Minibinder variants against 2-C-methyl-D-erythritol 2,4-cyclodiphosphate synthase

A leucine on a target helix lay at the heart of this site, offering a hydrophobic surface among charged neighbours. The target was bacterial 2-C-methyl-D-erythritol 2,4-cyclodiphosphate synthase, and the binder was a helical minibinder of 74 residues. All structures and binding effects described here were computed, and none should be taken as an experimental result.

Target sequence: MKYKIGSGFDVHAFKEGDFLILCGVKIPFNKSFLAHSDGDVAIHALIDALLGSLCLGDIGELFPDTDPAFKNIDSRILLKKVYAQILEKGWNIGNIDLTIMAQAPALSPYKLEMRKNIAQDLNIELDQINIKATTTESLGFVGRKEGIAATATVLISQMALL

Starting binder sequence: DYSGLTEKAKALEATAPGPGSEKGRRINNVVAFLLRVHKKVDDPEQKEFIREALRKYVKKHGLDQEIYEEVINE

This is the structural model for those sequences.
Amino acid sequence: MKYKIGSGFDVHAFKEGDFLILCGVKIPFNKSFLAHSDGDVAIHALIDALLGSLCLGDIGELFPDTDPAFKNIDSRILLKKVYAQILEKGWNIGNIDLTIMAQAPALSPYKLEMRKNIAQDLNIELDQINIKATTTESLGFVGRKEGIAATATVLISQMALL
Amino acid sequence: DYSGLTEKAKALEATAPGPGSEKGRRINNVVAFLLRVHKKVDDPEQKEFIREALRKYVKKHGLDQEIYEEVINE
């Protein structure tokens, strides 16, 4: 089997604060994520997609909220660790499509930096990582500005053998 | 494919079980790619994650661990 897919989904509620972290980008905002880590919901969804692609479980199994080693951790560190596991099993990243569901803030100005961060962390080119942002038309918890949701889909490919 | 890697890395390639076989070539292609990624990445923590992944892979597939340690510490 030369290709595998994985998908991930995550949600973080807001708390009082003055910035968000999304795909490693610090974004000014009038709230922050309520989370054990830095709350990078987009990177968490991506980690779950990568783990799912190789049947390695989910982020909560590998990085439990009950483990103080992961308190306030930079989610890019977790992403890089999972990337090393993907490589160890003989797989490369094919491409990534990531959706961030946020009523606010506007994410368009940050997408290029987000893509650069992910491309750096996974040793891929910019044309292998896409980021989409959408509202939910003011519906549901995203539309009420209670939190942000993210989904990720990844394709991985078996390393070239010859 | 160890092209562009050191002579010590080529010595490691020779220690894979059945290095001329299809399985041996698969093992060596993974090792070569991980070595290149380790050399390319600048972040010390990411370099350590790659080093540990390599160590486990080398051990799992029976390559010479002492030669590996010499290669990765170049």

At the start, binder helix 2 covered that leucine, L87, and reached the target's C-terminal tail, M159 to L162. Binder helix 3 ran along target I77, K80, K81, A84 and E88. Each mutant was made from, and compared with, the best design up to that point, called the parent.

1. Against the target, the R25M mutant was predicted to perform far worse than the parent. Binder R25, in helix 2, had only grazed target L161 and L162, yet with methionine the binder could not be placed reliably. The loss of a charged, polar side chain may have mattered, but such faint contacts did not explain so large a drop.

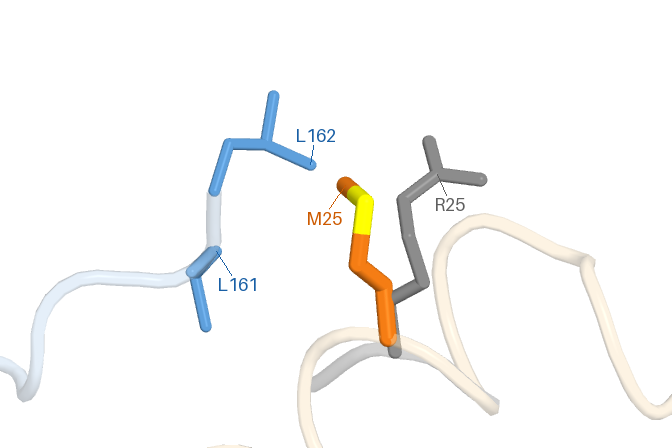
R25M is laid onto the parent's pose, with the old side chain in gray, the new one in orange and target L161 and L162 in blue. Throughout, dashed lines are the polar contacts of just the one model drawn; the text goes by what most predictions agree on, which may be fewer bonds.

2. Predicted binding under I50Y was impaired. Binder I50, in helix 3, had rested against target A84, and the mutant had no dependable pose. An alanine lets a neighbouring helix approach closely, so there was probably too little room for the longer, polar-tipped tyrosine.

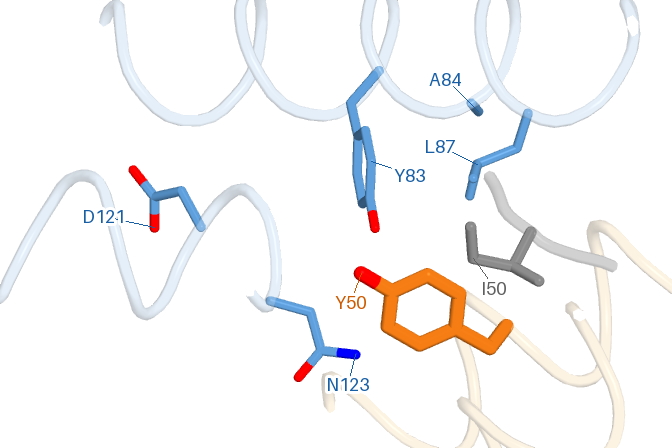
I50Y is shown with target Y83, A84, L87, D121 and N123.

3. The A53N mutant gave a large loss in predicted affinity. Binder A53, one turn further along helix 3, had fitted against target A84 and E88. No reliable complex emerged with asparagine, which suggested that a space suited to a methyl group could not take a larger, polar amide.

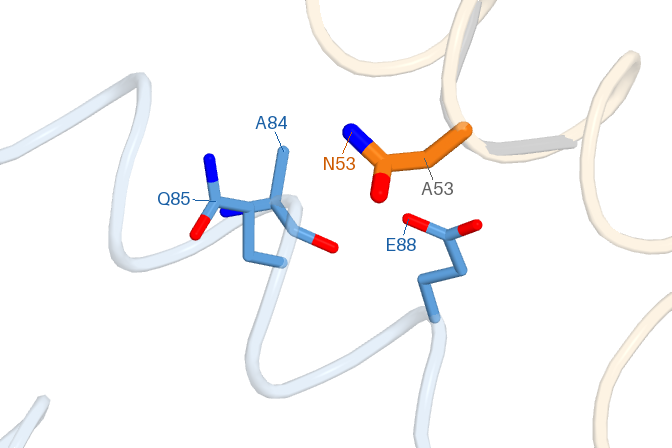
A53N is laid onto the parent's pose beside target A84, Q85 and E88.

4. Modelling F33S suggested poorer binding to the target. Binder F33, in helix 2, had spanned target L87, N92 and M159, whereas the serine mutant's placement was uncertain. Serine was presumably too short to reach these residues and offered little nonpolar surface in place of the ring.

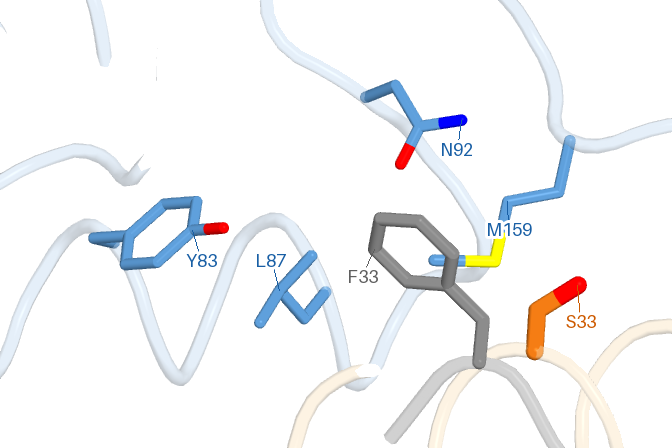
F33S is shown with target Y83, L87, N92 and M159.

5. For N29W, the computed verdict was a severely impaired binder. Binder N29, in helix 2, had hydrogen-bonded to the backbone of target A160 and leaned on L161. Tryptophan left no trustworthy pose to inspect, but its bulky indole may have crowded the target's tail.

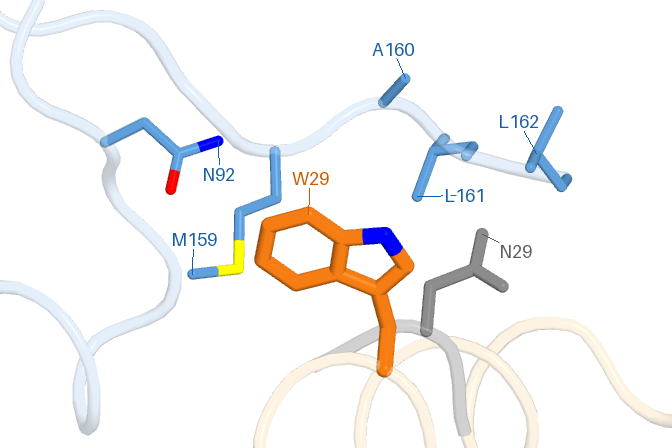
N29W is shown with target N92 and M159 to L162.

6. R25K, compared with the parent, was predicted to preserve affinity. Arginine's glancing touch on target L161 and L162 gave way to a lysine with no persistent target contact. Set beside the methionine result, this hinted that positive charge or polarity mattered more here than the guanidinium group itself. The starting design remained the parent.

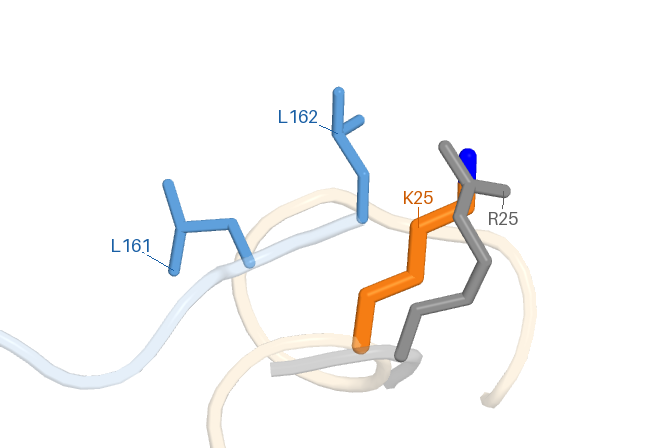
R25K is shown with target L161 and L162.

7. Against the target, the F33K mutant was predicted to perform far better than the parent. Lysine kept the packing that phenylalanine had made on target L87 and M159, and it formed a hydrogen bond with N92, which the ring had merely touched. Its methylene chain apparently supplied the reach and nonpolar surface that serine lacked, while its amine suited the polar edge of the patch. This mutant became the parent.

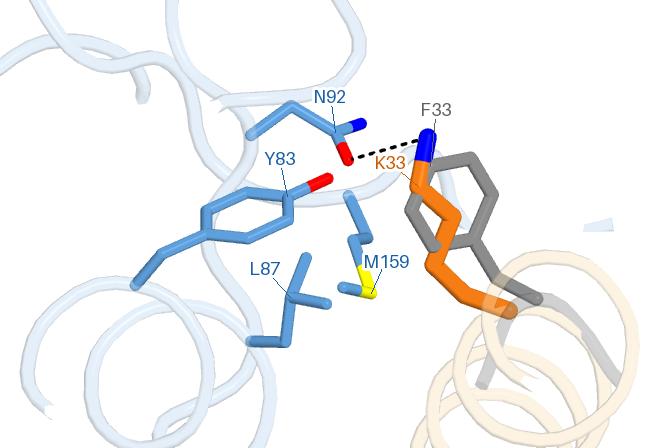
F33K is shown with target Y83, L87, N92 and M159.

8. Modelled binding under Q46D was impaired. Binder Q46, in helix 3, had lain against target K80 and hydrogen-bonded to the backbone of D121. Aspartate instead formed a salt bridge with target K81, and the pose shifted. Binder L34 met target A84, and binder V37 moved from target L87 to K80 and Y83. Binder N29 lost its bond to target A160, and binder K33 left target M159. The new ion pair seemed not to repay these losses.

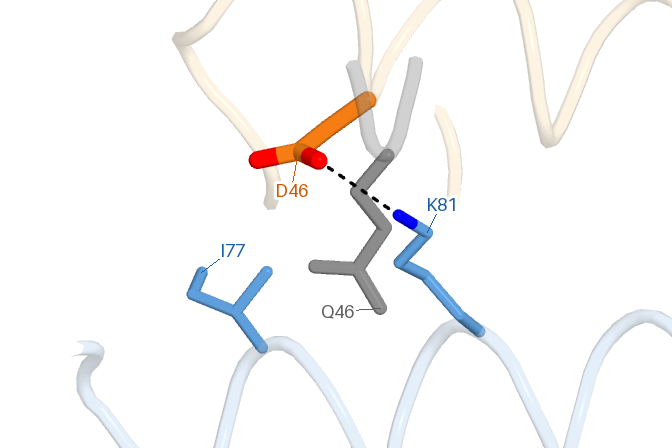
Q46D is shown with target I77 and K81, with the old binder laid onto the new pose.

9. The Y57H mutant brought a gain in predicted affinity. Binder Y57, in helix 3, had rested on target E88, and histidine kept that contact while adding a hydrogen bond. Binder K60 also gained a salt bridge with E88, and binder R26 gained contact with target Q158 and a hydrogen bond to the M159 backbone. The smaller ring plausibly placed a donor where the carboxylate could use it. Y57H was carried forward with F33K.

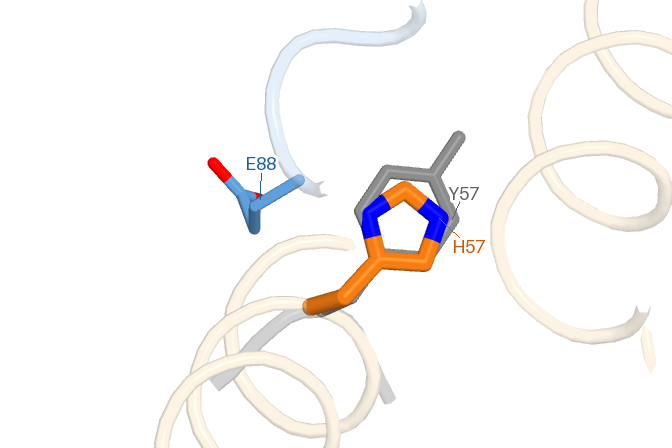
Y57H is shown with target E88.

10. Modelling Q46E suggested poorer binding. Glutamate still lay against target K80 but lost glutamine's hydrogen bond to the D121 backbone. An amide can donate to a backbone carbonyl and a carboxylate cannot, a likely reason why both acidic replacements at this position fell behind.

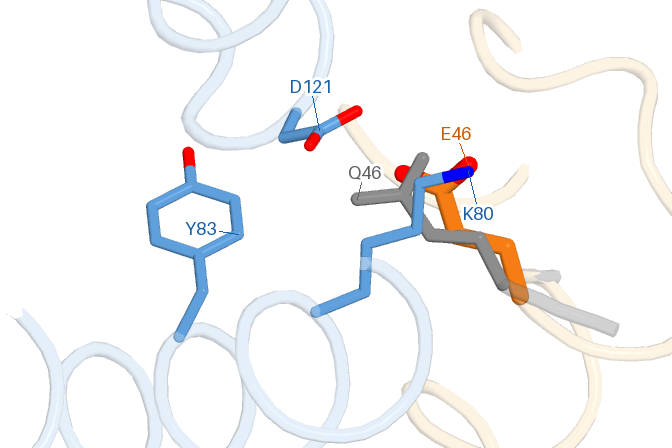
Q46E is shown with target K80, Y83 and D121.

11. For N29Q, the computed verdict was a roughly equivalent binder. In this parent, binder N29 bonded to the backbone of target A160 and touched L162, and glutamine exchanged both contacts for packing against M159. The hydrogen bond therefore looked replaceable. The change was not kept.

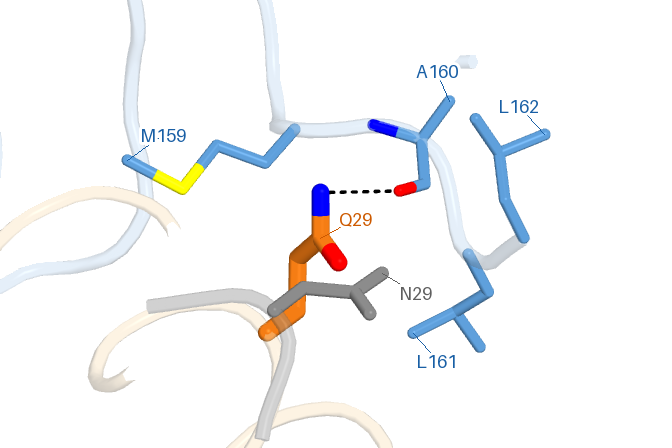
N29Q is shown with target M159, A160, L161 and L162.

12. E13L, compared with the parent, was predicted to enhance affinity. Binder position 13, in helix 1, made no lasting target contact with either side chain. Elsewhere, binder Y2 gained contact with target L162, while binder R26 lost target Q158. Leucine may have steadied the binder's own fold, though the contacts did not establish a cause. This mutant became the parent.

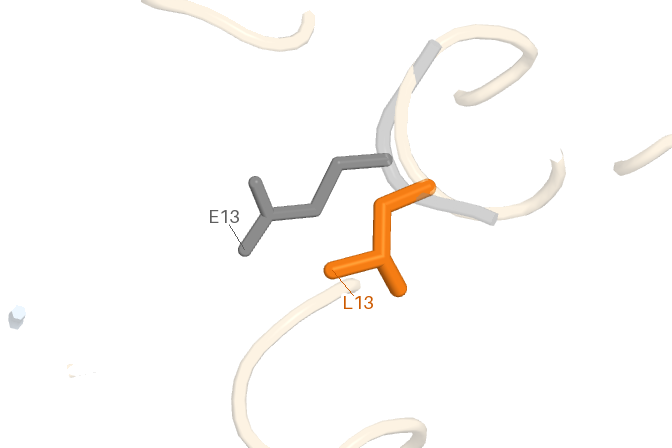
E13L is shown with no target residue close enough to be drawn.

13. Against the target, the R26V mutant was predicted to perform worse than the parent. At this helix 2 position, valine touched target L161 as arginine had. Binder V30 gained contact with target M159, but binder Y2 and N29 both lost target L162. Valine branches close to the backbone and favors helices less, so it may have disturbed how this segment met the tail.

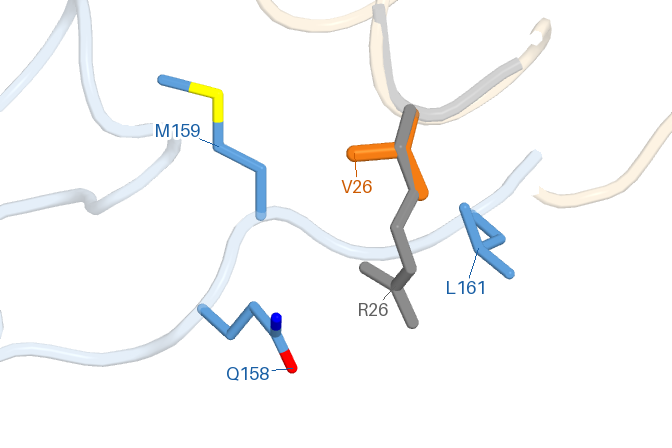
R26V is shown with target Q158, M159 and L161.

14. Predicted binding under K56R was essentially preserved. Binder K56, in helix 3, had lain against target E88, and arginine added a salt bridge to that contact. However, binder H57 lost its hydrogen bond to the same glutamate, and binder Y2 and N29 came away from target L162. The gain and losses appeared to cancel, and the parent kept K56.

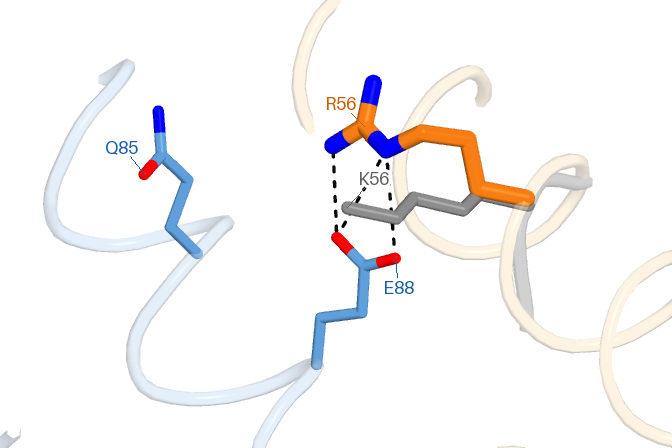
K56R is shown with target Q85 and E88.

15. The R26S mutant came out about level in predicted affinity. Serine only brushed target L161, against which arginine had packed. That packing thus seemed dispensable, and valine's penalty was more likely due to its shape than to the missing charge. The parent kept R26.

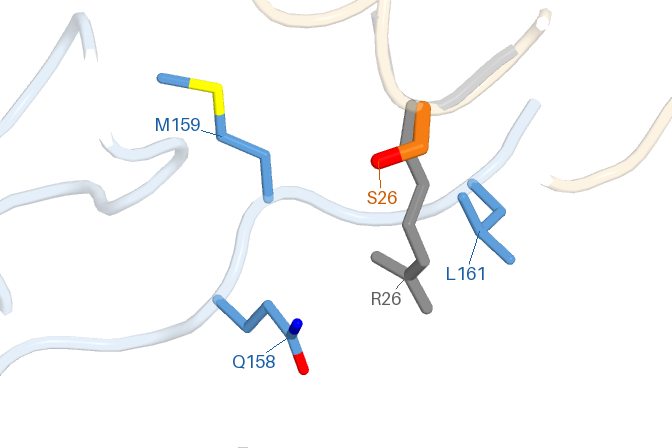
R26S is shown with target Q158, M159 and L161.

16. Modelling H57Y suggested much poorer binding. Restoring tyrosine reduced histidine's hydrogen bond and packing with target E88 to a faint touch. Binder A53 also lost target A84, and binder Y2 and N29 lost target L162. In agreement with the forward change, the longer ring appeared to seat helix 3 less well.

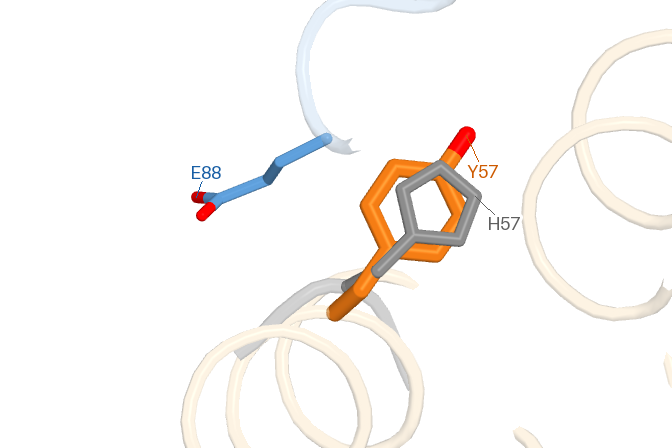
H57Y is shown with target E88.

17. For V30L, the computed verdict was a severely impaired binder. Binder V30, in helix 2, sat against target E88 in this parent, and the leucine mutant could not be positioned with confidence. So large a penalty for one extra carbon and a different branch point suggested a tightly confined space.

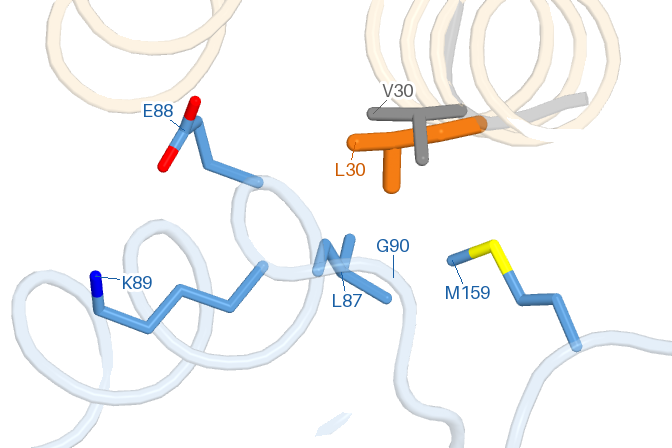
V30L is laid onto the parent's pose beside target L87, E88, K89, G90 and M159.

18. N29A, compared with the parent, was predicted to enhance affinity. Alanine gave up the hydrogen bond to target A160 and only skimmed M159, A160 and L162. Binder R25, however, now packed against target L161 and L162 and made a backbone-to-backbone hydrogen bond with L162, while binder K56 lost target E88. A small, helix-favoring residue probably let the tail settle along helix 2, consistent with glutamine bringing no benefit and tryptophan a heavy cost. The change was carried forward.

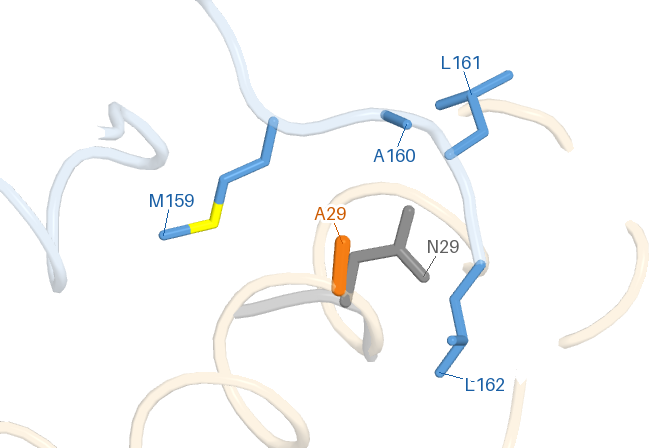
N29A is shown with target M159, A160, L161 and L162.

19. Against the target, the R26L mutant was predicted to perform on par with the parent. Leucine maintained arginine's contact with target L161, while binder V30 gained target M159 and binder A32 lost target L162. Since arginine, serine and leucine fared alike, valine's branching near the backbone remained a plausible reason for its poorer showing. The parent was retained.

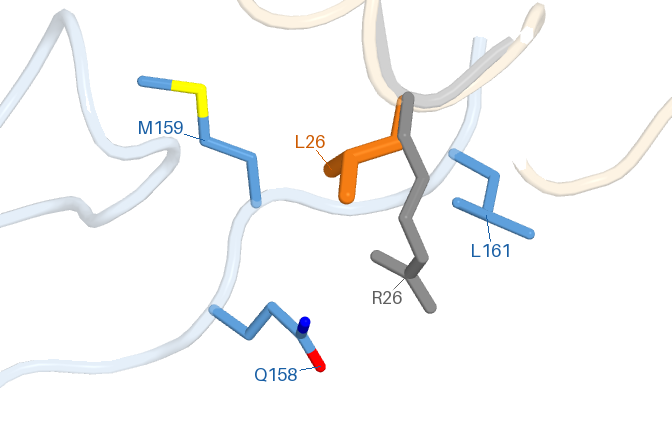
R26L is shown with target Q158, M159 and L161.

The best design combined E13L, N29A, F33K and Y57H. It was predicted to bind far better than the start, and its interface was modelled with confidence.

Final binder sequence: DYSGLTEKAKALLATAPGPGSEKGRRINAVVAKLLRVHKKVDDPEQKEFIREALRKHVKKHGLDQEIYEEVINE

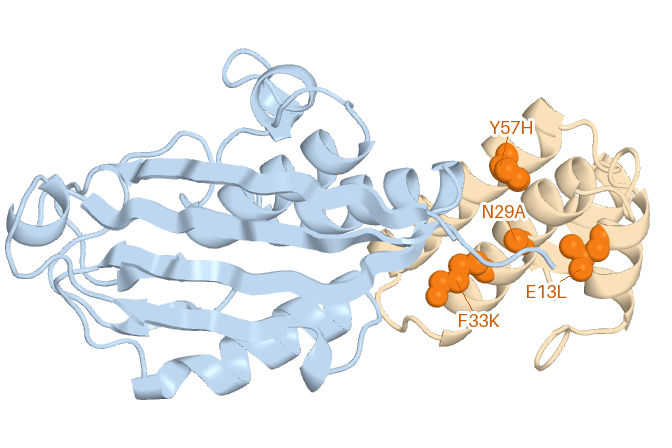
The whole final complex is shown with the target in pale blue, the binder in pale orange and the side chains that differ from the start as orange spheres.

Overall, the predictions favored close packing against the target helix, supported by well-placed hydrogen-bond donors. Binder position 33 did best with lysine, long enough to cross target L87 and M159 and bond to N92. Position 57 favored histidine facing target E88, and position 46 favored a neutral amide reaching the backbone of target D121. Binder L34 and V37 on target L87, binder F49 on target I77, K80 and K81, and the polar contacts of binder K40, D43 and K60 also formed part of the interface but were never varied.

Beside the target's tail, the predictions favored alanine at binder position 29 and a positive residue at 25, while position 26 was fairly tolerant. Away from the interface, they preferred leucine to glutamate at 13. They argued against larger side chains at the apparently snug positions 30, 50 and 53, though only one replacement was tried at each. They also disfavored methionine at 25, valine at 26, tryptophan at 29, serine at 33, an acid at 46 and tyrosine at 57.